Side-chain substitutions in a nanobody against a Streptomyces anti-sigma factor antagonist

The target was an anti-sigma factor antagonist from Streptomyces: MTELPCPPFTVGVEAVQGAVRLRLAGDLDYDTSDLLVERAQECLADGPGPRDLFLDCSGLRLCDSTGVSSLLLIHRGTTSRGVALHLENPPDFLRRMLDITGTARLFVLDGADRRTGQEGTPPAPSG

The starting nanobody, numbered sequentially along its chain, was: QLQLVESGGGLVQPGGSLRLSCEASGFTFSGNAMYWYRQAPGKQRELVAFIVSERLLDYADSVKGRFTISRDNAKNTVYLQMNSLRPEDTAIYYCVTLIVSKSDIEFYWGKGTPVTVSS

Every structure and binding effect described here was predicted by computation, not measured.

Consider first Phe107→Leu, in the binder's CDR3 loop, which was predicted to help binding. Phenylalanine had rested against the target's helical residues Ile100 and Thr101, and leucine kept both contacts. Nearby, the binder's Val100 and Ile105 lost their packing against target Met97 and Arg96, respectively. A smaller aliphatic side chain may have suited this patch, although the contacts alone did not explain the gain. This candidate became the best design so far.

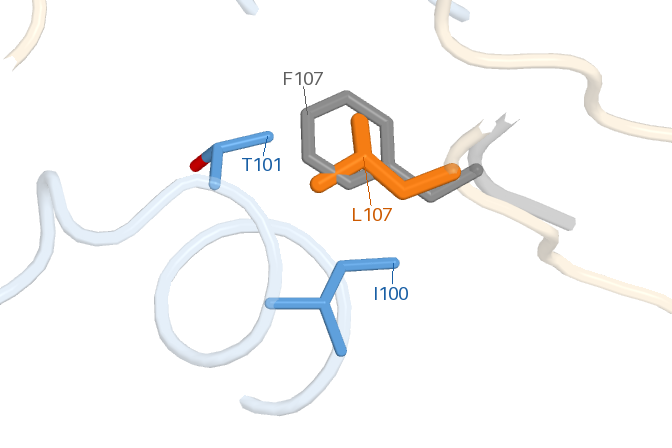
Phe107→Leu beside target Ile100 and Thr101, with the old side chain in gray, the new one in orange and target residues in blue. Dashes in these pictures mark polar contacts in a single prediction; only those that persist from model to model count as bonds in the text.

The Asn32→Phe variant of that design lost predicted affinity. In CDR1, asparagine had formed a hydrogen bond with Ser65, on a target helix. The phenyl ring could form no such bond and only grazed target Ser65 and Thr66. Binder Ile105 regained its packing against target Arg96, but this apparently did not compensate.

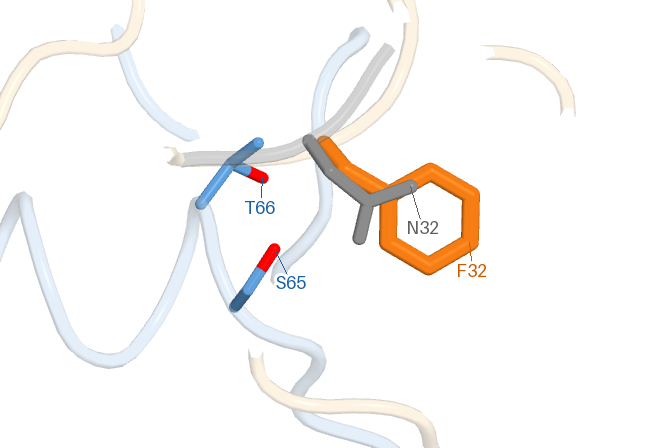
Asn32→Phe with target Ser65 and Thr66.

Under Asn32→Ser, computed affinity fell sharply below that of the best design so far. Serine is polar but shorter than asparagine, and it scarcely reached target Ser65. The hydrogen bond disappeared, as did packing between the binder's framework Tyr37 and target Thr101. Polarity without the necessary reach seemed insufficient.

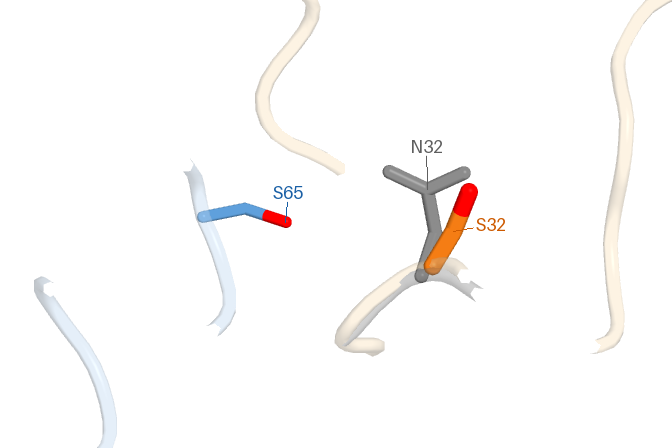
Asn32→Ser with target Ser65.

Next consider Val52→Asn, in CDR2, which was predicted to hurt binding greatly. Valine had lain against target Thr66, and asparagine kept that contact while adding a hydrogen bond to it. An amide must shed water to enter an interface, and one new bond may not have repaid that cost. Valine was retained.

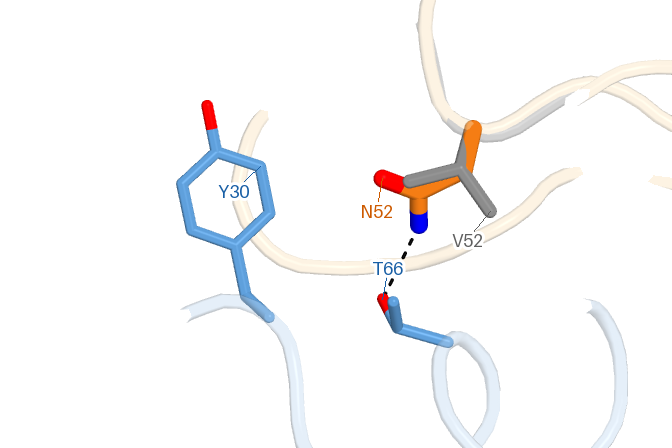
Val52→Asn near target Tyr30 and Thr66, with the old binder superimposed on the new pose.

The Asn32→Gly variant lost much of its modelled affinity. With no side chain, glycine gave up the hydrogen bond to target Ser65 and made only marginal contact there, although binder Ile105 picked up a contact with target Ile100. Large, small and polar replacements had all lost this bond, suggesting that it was the reason asparagine was preferred.

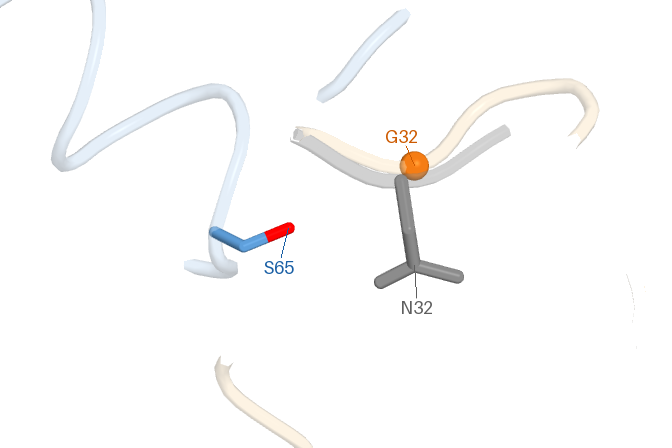
Asn32→Gly with target Ser65.

Under Ala33→Val, in CDR1, predicted affinity dropped steeply. Alanine had sat against target Ser65 and hydrogen-bonded to it through the backbone. The variant could not be placed reliably on the target, so its contacts were unknown. One possibility was that branched valine crowded a site with room for only a methyl group.

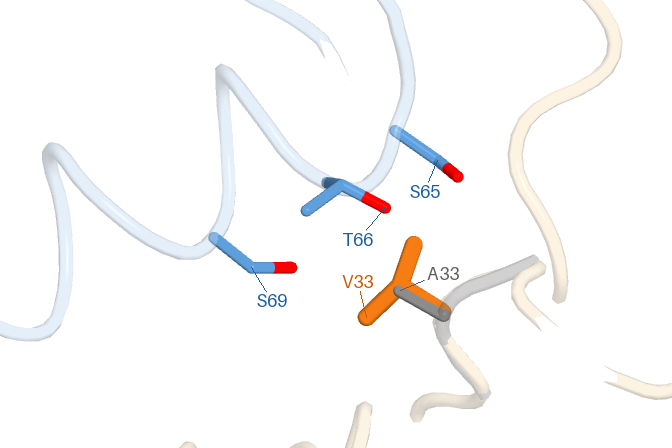
Ala33→Val near target Ser65, Thr66 and Ser69, with the variant superimposed on the earlier design's pose.

Turn to Leu98→Ile, in CDR3, which was expected to weaken binding. Leucine had touched target Ser65, Met97 and Ile100, whereas isoleucine kept the first two and exchanged Ile100 for Thr101. Because the two side chains are isomers, the loss probably reflected shape, with branching nearer the backbone fitting this surface less well.

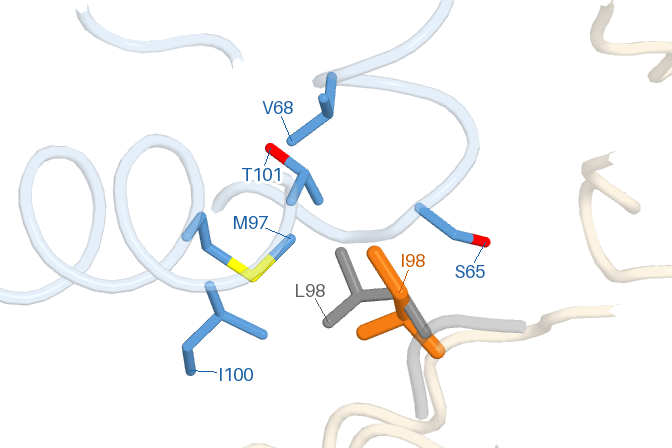
Leu98→Ile among target Ser65, Val68, Met97, Ile100 and Thr101.

The Ile105→Ala variant lost computed affinity relative to the best design so far. This CDR3 isoleucine had covered target Phe93 and Met97 and made a backbone hydrogen bond with Arg96. Alanine retained only the Met97 contact, and the bond between binder Asn32 and target Ser65 also vanished. A methyl group was probably too small for this hydrophobic patch.

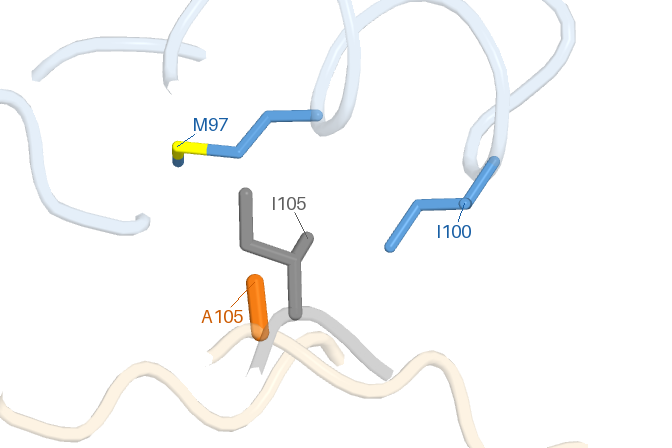
Ile105→Ala near target Met97 and Ile100, with the old binder superimposed on the new pose.

Under Ala33→Ile, modelled affinity went down by a wide margin. As with valine, no dependable bound arrangement emerged, leaving the fate of alanine's packing and backbone bond with target Ser65 uncertain. Both results suggested that this close approach could not accommodate a larger, branched residue. The best design so far still carried only Phe107→Leu.

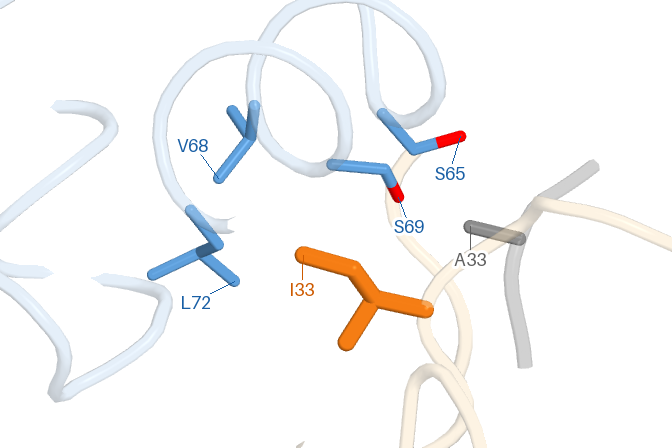
Ala33→Ile with target Ser65, Val68, Ser69 and Leu72.

Now take Ser30→Trp, in CDR1, which was predicted to strengthen binding. Serine had hardly reached Tyr30 in a target loop, whereas tryptophan packed against it, and the broad aromatic surface plausibly supplied the gain. Elsewhere, binder Val100 recovered its contact with target Met97, while binder Tyr37 lost its packing against target Thr101. The mutation was carried forward alongside Phe107→Leu.

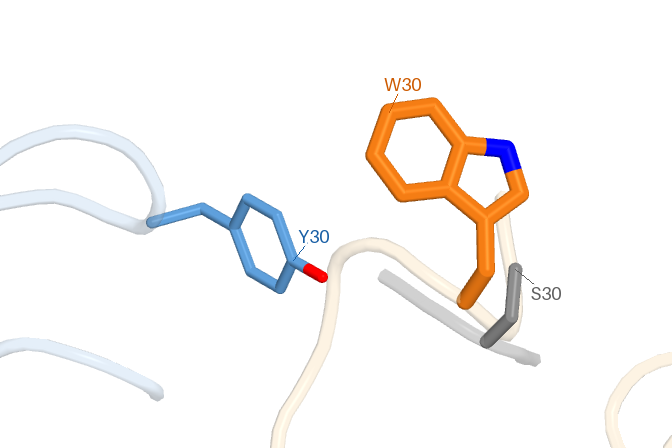
Ser30→Trp beside target Tyr30.

The Asp58→Gln variant of this updated design suffered a large loss of predicted affinity. In CDR2, aspartate had contacted the target's helical Leu73 and Arg76 and formed a salt bridge with the arginine. Neutral glutamine still touched Arg76 but could not pair with its charge, and both it and binder Phe50 lost contact with Leu73. The missing salt bridge was the likeliest main cause, and aspartate was kept.

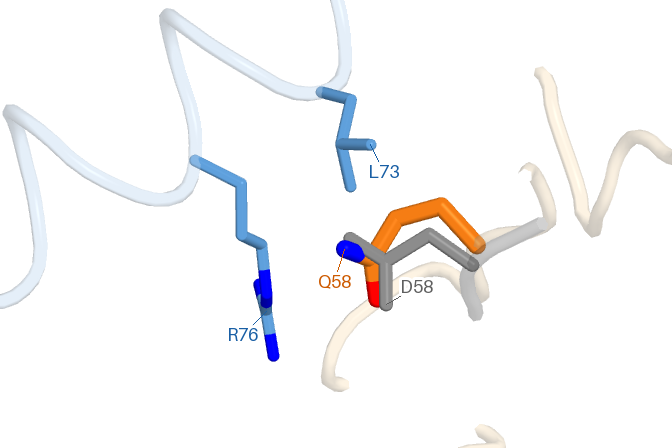
Asp58→Gln with target Leu73 and Arg76.

Under Ile105→Asp, expected affinity fell far below that of the best design so far. Aspartate formed a salt bridge with target Arg96 and still touched Met97, but gave up isoleucine's packing against Phe93 and Arg96 and its backbone hydrogen bond. Binder Phe50 and Leu98 also parted from target Leu73 and Ile100, respectively. Together with the alanine result, this implied a need for hydrophobic bulk that a charge pair could not meet.

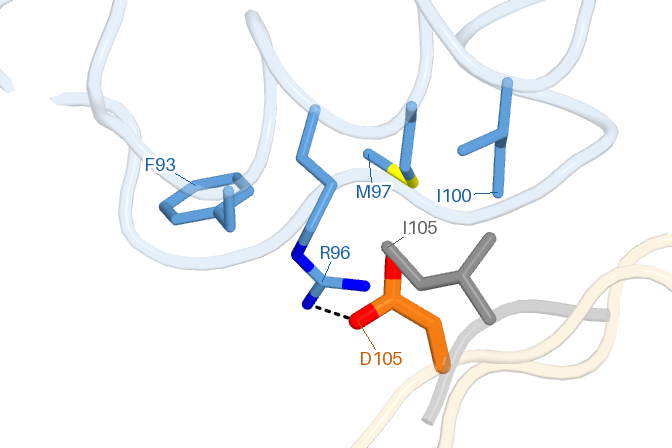
Ile105→Asp among target Phe93, Arg96, Met97 and Ile100.

Consider Gly31→Arg, in CDR1, which was predicted to help binding. Glycine had only brushed target Tyr30, Ser65 and Thr66. Arginine reached the target's loop residue Asp31 and formed a salt bridge. This charge pair probably helped because it came without sacrificing contacts elsewhere. The candidate became the best design so far, retaining Trp30 and Leu107.

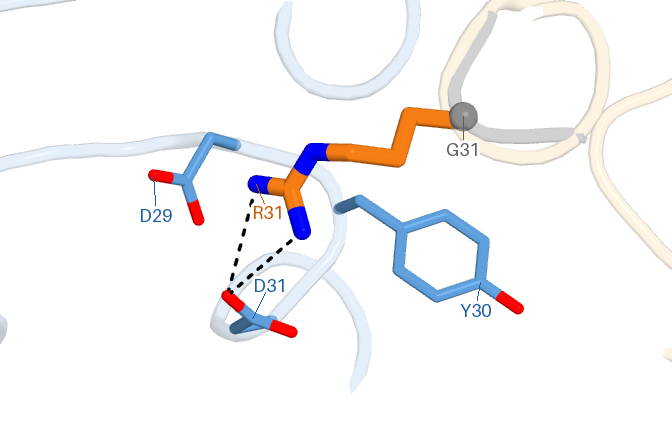
Gly31→Arg beside target Asp29, Tyr30 and Asp31.

The Val100→Ile variant of that binder lost modelled affinity. Both valine and isoleucine at this CDR3 position lay against target Asp64 and Met97, so the contacts did not explain the difference. Valine stayed.

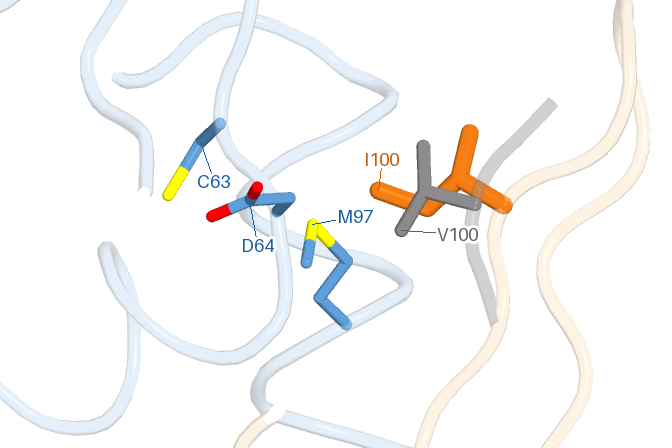
Val100→Ile with target Cys63, Asp64 and Met97.

Under Arg31→Pro, computed affinity went down. Proline packed against target Tyr30 and made a backbone hydrogen bond with Thr66, but the salt bridge to target Asp31 was gone. Binder Tyr35 also lost its hydrogen bonds to target Ser69 and the backbone of Ser65. The rigid ring may have shifted CDR1, adding to the cost of removing the charge, and arginine was retained.

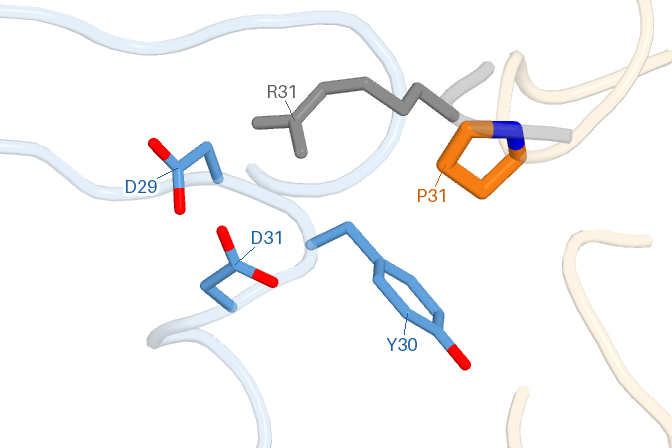
Arg31→Pro beside target Asp29, Tyr30 and Asp31.

The best design overall combined Ser30→Trp, Gly31→Arg and Phe107→Leu. It was predicted to bind far better than the starting nanobody, and its interface was modelled with confidence.

Its sequence was: QLQLVESGGGLVQPGGSLRLSCEASGFTFWRNAMYWYRQAPGKQRELVAFIVSERLLDYADSVKGRFTISRDNAKNTVYLQMNSLRPEDTAIYYCVTLIVSKSDIELYWGKGTPVTVSS

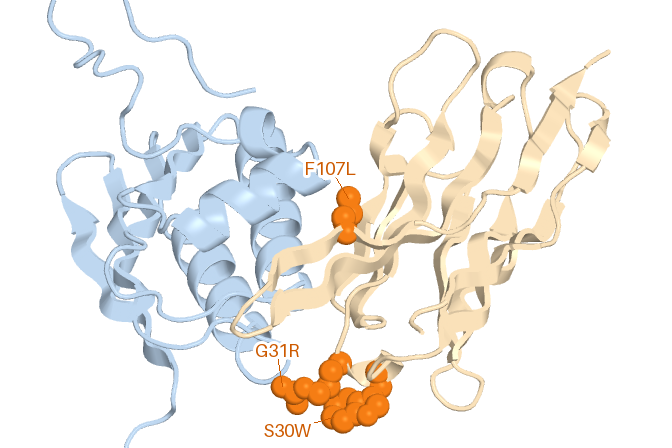
The whole final complex, with the target in pale blue, the binder in pale orange and the side chains that differ from the start as orange spheres.

The predictions favored a binder that engaged this target with all three CDRs. In CDR1, they preferred a large aromatic residue at position 30 against target Tyr30 and a long, positive side chain at position 31 opposite target Asp31. Around target Ser65 and Ser69, the favored arrangement used hydrogen bonds from binder Asn32 and Tyr35, with a small alanine at position 33. In CDR2, nonpolar Val52 was preferred against target Thr66 and acidic Asp58 against target Arg76, while binder Phe50 and Leu56 covered the helix around target Leu73. In CDR3, aliphatic Leu98, Val100, Ile105 and Leu107 suited the largely hydrophobic surface around target Phe93, Met97 and Ile100.

The predictions disfavored replacing the binder's Asn32, putting branched residues at position 33 or proline at 31, neutralizing Asp58 and shrinking Ile105. Even conservative changes to isoleucine at binder positions 98 and 100 lowered computed affinity. New interactions were favored where the original residue had made little contact, whereas trading a well-packed nonpolar side chain for a hydrogen bond or salt bridge, as at positions 52 and 105, carried a large predicted cost.